A nanobody against a REP-associated tyrosine transposase

One phenylalanine stands out on the target, set in a strand where side chains from all three binding loops of our starting nanobody meet it. The target is a REP-associated tyrosine transposase from Oscillatoriaceae, possibly just one domain of it. Nobody has measured binding here: every structure and every outcome comes from a computational prediction.

The target sequence: MPNYRRPHVSGGTYFITQVTYQRVPWLCSDIGKKALREAIAKVREKYPFSIEAFVLLPDHFHGLWTLPPDDPDFSVRLRLIKTYVTKHYGQQLGINRAVSWSRHKRG

The starting nanobody, 121 residues long: QVQLQESGGGLVQPGGSLRLSCAASGRTLSLLAPSWFRQAPGKEREFVAVAIVSEGSTFYADSVQGRFTVSRDDAKNTVYLQMNSLKPEDTAVYYCAIPDGRRSGVNRLYWGQGTQVTVSS

Computed backbone of the complex, before any changes:
Amino acid sequence: MPNYRRPHVSGGTYFITQVTYQRVPWLCSDIGKKALREAIAKVREKYPFSIEAFVLLPDHFHGLWTLPPDDPDFSVRLRLIKTYVTKHYGQQLGINRAVSWSRHKRG
Amino acid sequence: QVQLQESGGGLVQPGGSLRLSCAASGRTLSLLAPSWFRQAPGKEREFVAVAIVSEGSTFYADSVQGRFTVSRDDAKNTVYLQMNSLKPEDTAVYYCAIPDGRRSGVNRLYWGQGTQVTVSS
């Protein structure tokens, strides 16, 4: 018999840790905050998600984000946010246009 | 392998208090971001609180800010949710959750079985 006491998990909630490339501490600068705010807002227009918690530090951030039902692909949202920042603000931040963010693993 | 056991729920009058506990086994809570969620009948599960341990930061849903406090006891590998000034709309099954670990990247959550909190109107 199914267990009807299990939590209803719609879309899934994820804990995110994202680190800047080589821990260059640009996230808390005025330009960095603007870039991240804009990127998140832009991506949320097309790929909605809820921000339950968000900690911004100079070289990394943490987030607790909830995706809508039927969309488990958080990687697309995070990739688009990261790409937006690098593409539109990389030069202003003094960051290599190809890389603004650290990766967990090259691959 | 990871198991989370919530306890401390029950029936309470409006204005009352309860303390929920979430004991973890198979994983150390002090290295993670233990969180609380709740689900009322017929509603979507919603975020309540999180303790981001590495940064010493806590966050609360607007609806519980100032009334609920998340804390932990590392020696017991347990996280708590102190709920004060309870209201009928706080009635729900409360779940604790932790990330599946990892310092960088996207982490899924492990969930407990839930504990019922009922605030009688």
């Amino acid at each position: 018999m199914p267990n009807y006491r299990r939590p209803h998990v719609s879309g899934g909630t994820y804990f995110i840790t994202q680190v800047t490339y080589q821990r260059v501490p640009w996230l808390c600068s005025d330009i960095g905050k603007k870039a991240l705010r804009e990127a998140i807002a832009k991506v949320r227009e097309k790929y909605p998600f809820s921000i339950e918690a968000f900690v911004l530090l100079p070289d990394h951030f943490h987030g607790l984000w909830t995706l809508p039902p039927d969309d488990p692909d958080f990687s697309v949202r995070l990739r688009l946010i990261k790409t937006y920042v690098t593409k539109h603000y990389g030069q202003q931040l003094g960051i290599n246009r190809a890389v603004s963010w650290s990766r967990h693993k090259r691959g | 392998q990871v198991q989370l056991q919530e306890s401390g729920g029950g029936l309470v009058q409006p204005g009352g208090s309860l303390r929920l506990s979430c004991a973890a086994s198979g994983r150390t809570l002090s290295l993670l971001a233990p969180s609380w969620f709740r689900q009322a009948p017929g509603k979507e599960r919603e975020f309540v609180a999180v303790a981001i341990v590495s940064e010493g930061s806590t966050f609360y849903a607007d609806s519980v800010q100032g009334r609920f406090t998340v804390s932990r006891d590392d020696a017991k590998n347990t996280v708590y949710l102190q709920m004060n000034s309870l209201k009928p709309e706080d009635t729900a099954v409360y779940y604790c959750a932790i990330p599946d670990g990892r310092r960088s990247g996207v982490n899924r959550l492990y969930w407990g079985q839930g504990t019922q909190v009922t605030v009688s109107s």

We number sequentially along each chain, without an antibody scheme. The phenylalanine is the target's F15, and the binder's CDR3 runs alongside its strand, making backbone hydrogen bonds to F15 and T17. CDR2 and the framework cover the neighbouring strands, around the target's V55 and L64. All changes are in the binder, and each candidate is compared with the parent sequence, meaning the best design so far.

We begin with S57Q in CDR2, whose predicted binding is on par with that of the parent sequence. Serine only grazes the target's V55, while the longer glutamine lies against it. The added contact brings no evident benefit, so serine stays.

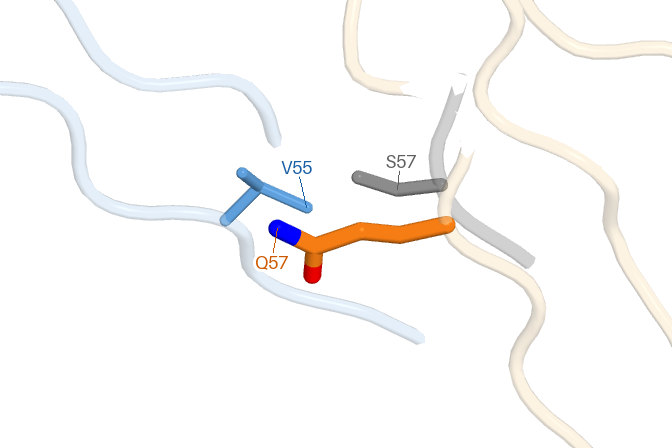
S57Q beside the target's V55, with the old side chain in gray, the new one in orange and target residues in blue. In every panel, a dashed line is a polar contact in that particular model; the discussion ignores those that don't recur across predictions.

Versus the parent sequence, the P99S candidate is predicted to be an equally good binder. Proline at this CDR3 position rests on the target's F15, and so does serine. The contact apparently does not need the proline ring, but nothing is gained and the parent sequence stands.

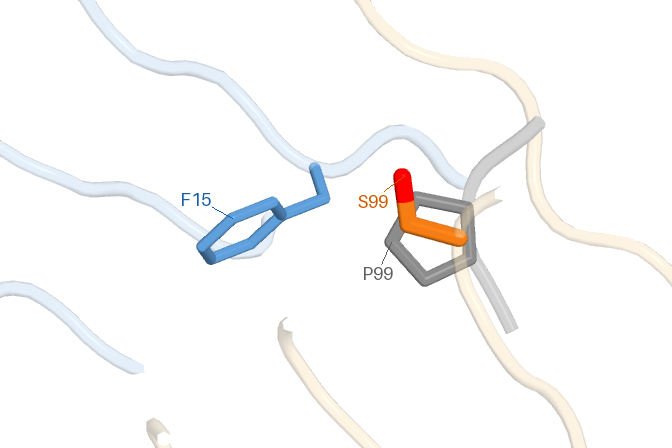
P99S next to the target's F15.

With R103A/L109P, both in CDR3, the binder is predicted to bind far more loosely. Its R103 only brushes the target's T17, and its L109 sits against T13. After the changes, the model cannot place the binder reliably. Proline has no amide hydrogen and restricts the backbone, which could be awkward alongside a strand, although we cannot separate its effect from that of losing the arginine.

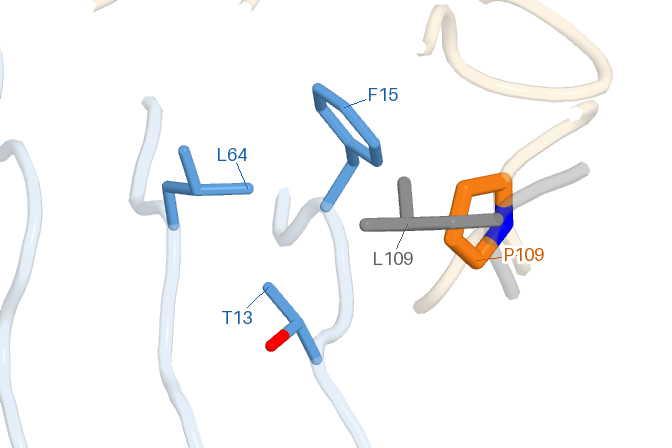
L109P with the target's T13, F15 and L64.

P99M/G105F is predicted to preserve the affinity of the parent sequence. Methionine keeps the contact with the target's F15. Phenylalanine at 105 keeps the glycine's backbone hydrogen bond to T17 and also reaches the target's H104. The binder shifts, its L109 gaining a backbone bond to T13 while its V50 and F59 leave L64 and A53. There seems to be room for bulk, but the gains and losses may cancel, and we keep neither change.

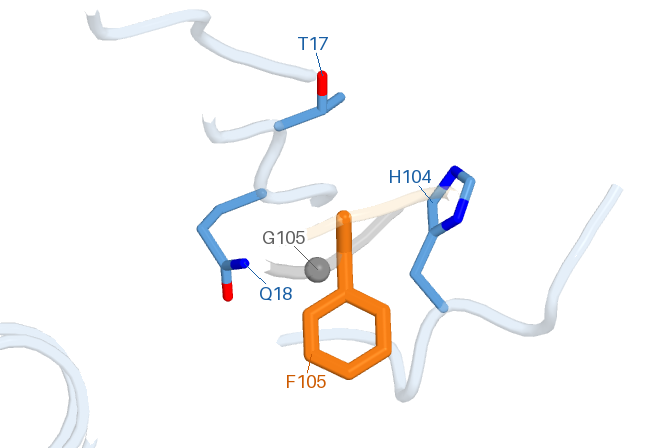
G105F with the target's T17, Q18 and H104.

In the S35N candidate, the modelled hold on the target is much weaker. This CDR1 serine has no lasting contact with the target, yet asparagine in its place leaves no dependable binding arrangement. The contacts do not explain this. One possibility is that a larger side chain crowds the binder's own surface beneath the interface.

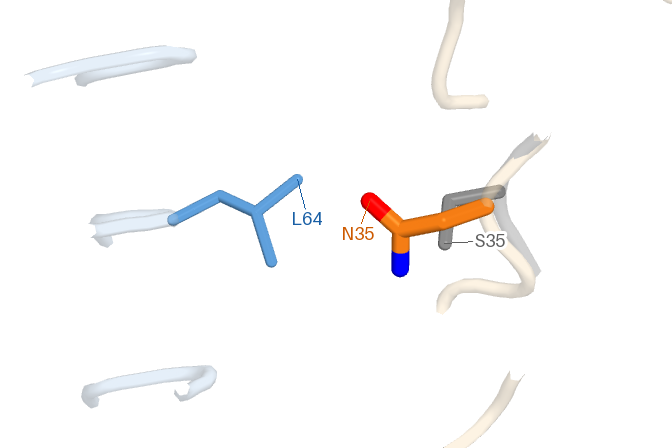
S35N, laid onto the earlier design's pose, with the target's L64.

Now S54A/L109V versus the parent sequence: the candidate is predicted to bind more weakly. In CDR2, alanine gives up the serine's faint touch on the target's H62. Valine at 109 forms a backbone bond to T13 and extends its contacts to Y14, F15 and L64. But the binder moves, and its framework F47 comes away from the target's E52 and L64 as F37 moves onto them. More contact at one residue need not mean a better fit overall.

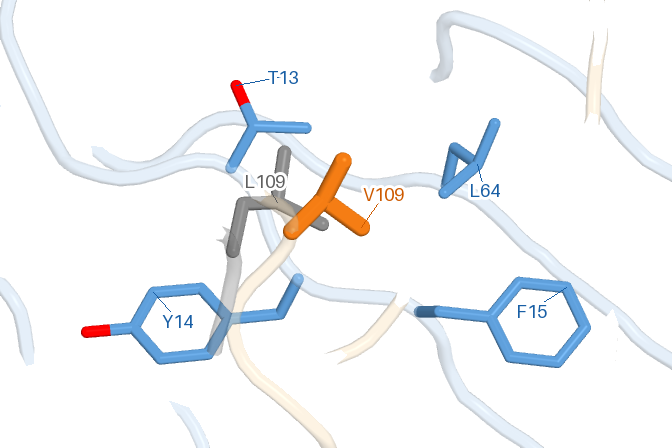
L109V among the target's T13, Y14, F15 and L64.

Next comes E55M/S57F in CDR2, with computed binding level with that of the parent sequence. Methionine lies on the target's L57, as glutamate does, and phenylalanine turns the light touch on V55 into fuller contact. Hydrophobic side chains are reasonable partners for both, yet the pair offers no advantage and is not carried forward.

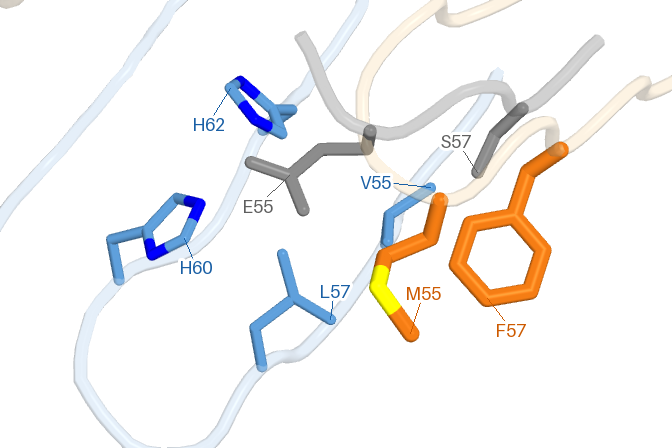
E55M/S57F with the target's V55, L57, H60 and H62.

Against the parent sequence, E55G/L109V is expected to be the weaker binder. Glycine has no side chain to offer the target's L57, and that contact goes. Valine again spreads over T13, Y14 and F15, and again the binder shifts, this time taking its V50 off the target's L64. The two valine candidates cast suspicion on position 109, but each carries a second change.

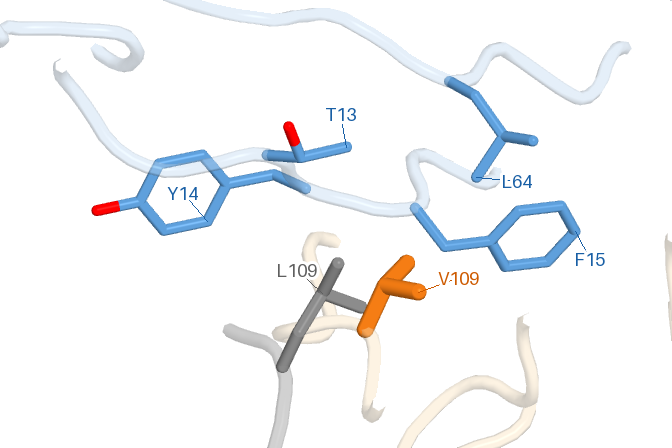
L109V with the target's T13, Y14, F15 and L64.

Once R108V is in place in CDR3, the binder is predicted to bind as before. Valine leans on the target's Y14 just as arginine does, which suggests that this contact needs carbon surface more than positive charge. The binder resettles, with its L109 gaining contacts along the target strand and its N107 losing some with F15. We stay with arginine.

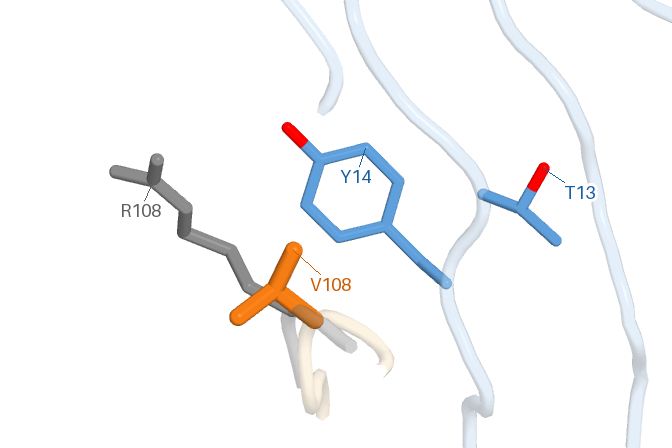
R108V beside the target's T13 and Y14.

L109S, compared with the parent sequence, is predicted to reduce affinity, and here position 109 changes alone. Serine hydrogen bonds to the backbone of the target's T13 but loses the leucine's packing there, and the binder's N107 no longer rests on F15. The likely lesson is that new hydrogen bonds do not make up for leucine's hydrophobic bulk. The valine results would also fit a need for its particular size and shape.

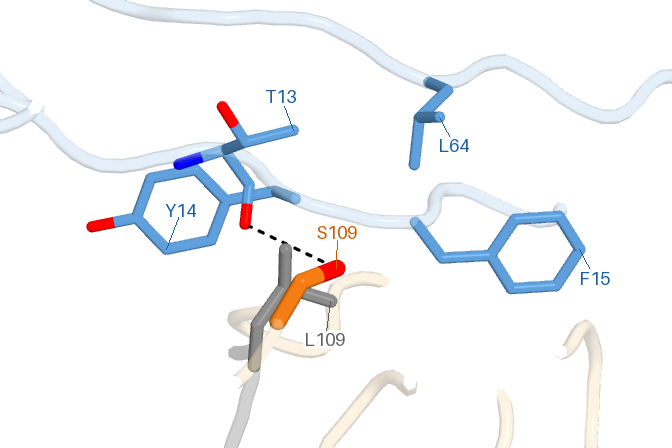
L109S with the target's T13, Y14, F15 and L64.

With E55L/L109N, the predicted grip on the target is far weaker. The parent sequence has contacts to the target's L57 and T13 at these positions, while the candidate finds no trustworthy placement at all. Since methionine at 55 is tolerated in an earlier pair, the polar replacement for L109 is the likelier cause, though the two changes are not isolated.

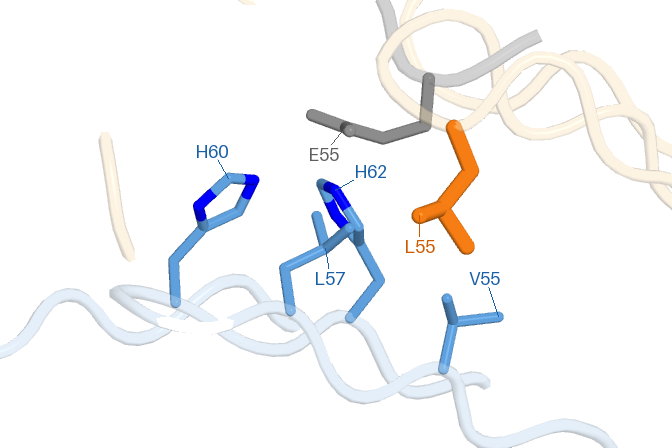
E55L with the target's V55, L57, H60 and H62.

Then S35R/R108F versus the parent sequence: the candidate is computed to bind much more weakly. The binder's S35 makes no regular contact and its R108 lies on the target's Y14, but after the changes the model settles on no convincing complex. Arginine fits our suspicion that position 35 has little room. We cannot tell what the phenylalanine would do alone.

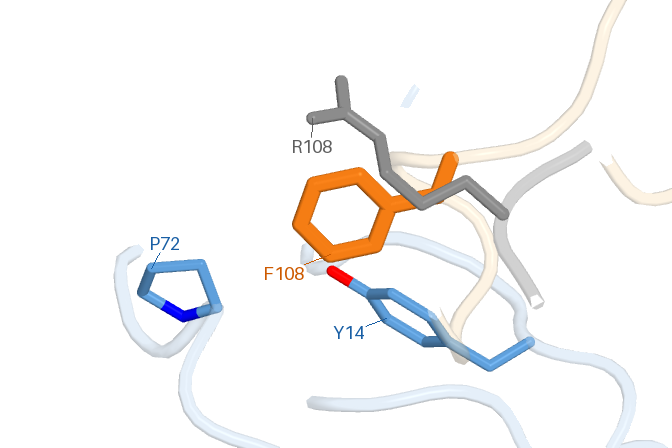
R108F, laid onto the earlier design's pose, with the target's Y14 and P72.

For G56D/P99A, predicted binding is stronger than that of the parent sequence. Neither glycine nor aspartate at 56, in CDR2, holds a steady contact, and alanine meets the target's F15 as proline does. The differences lie elsewhere. The binder's L109 gains a backbone bond to T13, its F37 moves from T13 to E52 and L64, and its N107 loses some contact with F15.

Subtly reshaped loops may seat the binder better, but similar rearrangements appear in candidates that do not improve, so the contacts are an incomplete explanation. Neither change can take the credit alone. Both are carried forward in the new parent sequence.

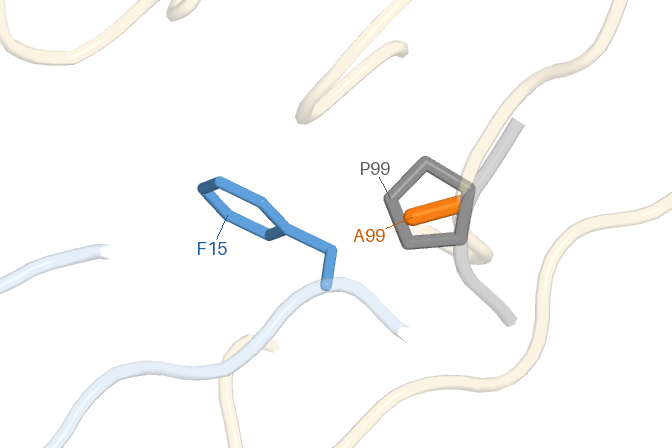
P99A next to the target's F15.

Versus this parent sequence, I52T/S104D is predicted to be the weaker binder. In CDR2, isoleucine spans the target's F15, V55 and H62, while the smaller, more polar threonine no longer reaches V55. The binder's E55 also loses the hydrogen bond and packing that it has with H62 in the parent sequence. At 104 in CDR3, both serine and aspartate only skim the target, and the binder's R103 gains a hydrogen bond to T17. The CDR2 losses seem the more plausible cause, though the changes come as a pair.

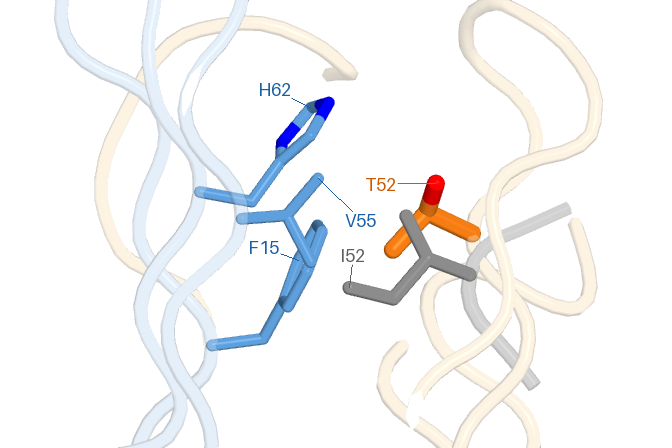
I52T with the target's F15, V55 and H62.

With S104N/V106F in CDR3, the binder is expected to bind as tightly as before. Asparagine at 104 remains at the fringe, just brushing the target's H104 and R106. Phenylalanine at 106 keeps the valine's contacts with the target's Y14, I16 and F74 and adds S75. This hydrophobic patch appears to accept a ring without rewarding it, so the parent sequence is unchanged.

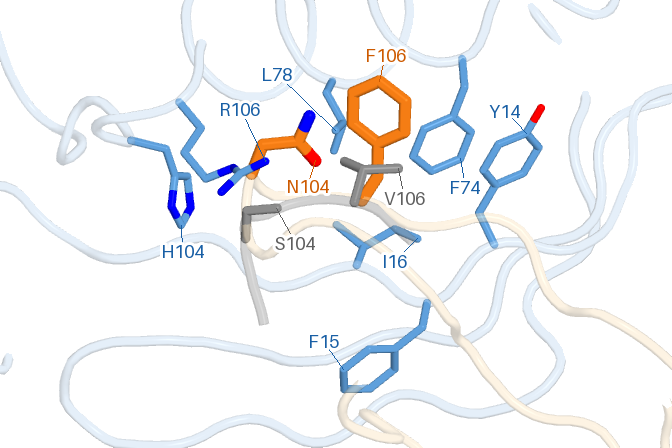
S104N/V106F with nearby target residues, including Y14, I16, F74, H104 and R106.

F59L in CDR2, compared with the parent sequence, is predicted to enhance affinity. Phenylalanine touches the target's A53 and V55, whereas leucine keeps only V55, and the binder's F37 also lets go of L64. These lost contacts do not account for the gain. Perhaps a smaller, more flexible hydrophobic side chain sits more comfortably against the sheet. We keep the change.

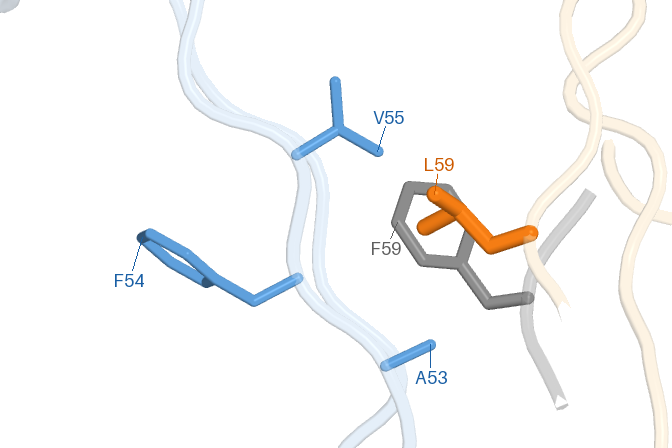
F59L beside the target's A53, F54 and V55.

The best design overall therefore carries G56D/F59L/P99A. It is predicted to bind far better than the starting nanobody, with moderate confidence in the modelled interface.

Its sequence: QVQLQESGGGLVQPGGSLRLSCAASGRTLSLLAPSWFRQAPGKEREFVAVAIVSEDSTLYADSVQGRFTVSRDDAKNTVYLQMNSLKPEDTAVYYCAIADGRRSGVNRLYWGQGTQVTVSS

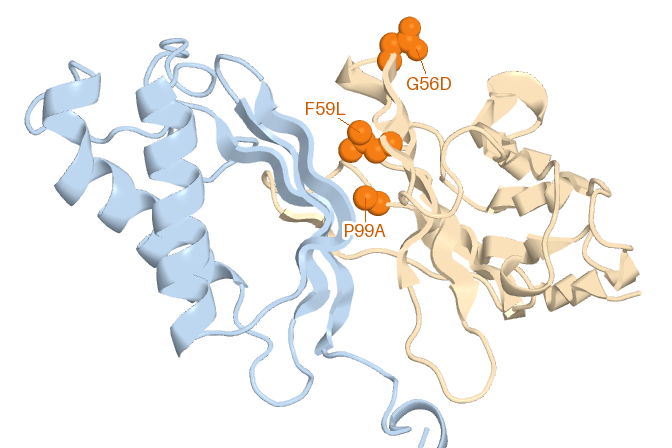
The whole final complex, with the target in pale blue, the binder in pale orange and the side chains that differ from the start as orange spheres.

So what does this target want? The predictions favor a CDR3 that pairs with its strand, with backbone bonds from the binder's G105, N107 and L109 to the target's T17, F15 and T13. They favor nonpolar cover for F15, supplied by the binder's L32, A33, I52 and A99, and a hydrophobic residue at 106 against the target's Y14, I16 and F74. On the neighbouring strands, the binder's F47 and V50 cover L64, I52 and L59 cover V55, and E55 lies on L57 while hydrogen bonding to H60 and H62.

The predictions also favor leucine at binder positions 59 and 109, a small serine at 35, and aspartate at 56 together with alanine at 99. Avoid enlarging 35 or replacing L109, and be wary of a smaller, polar residue at 52. Extra bulk at 57, 105 and 106 is tolerated in the combinations tried, but brings no predicted gain.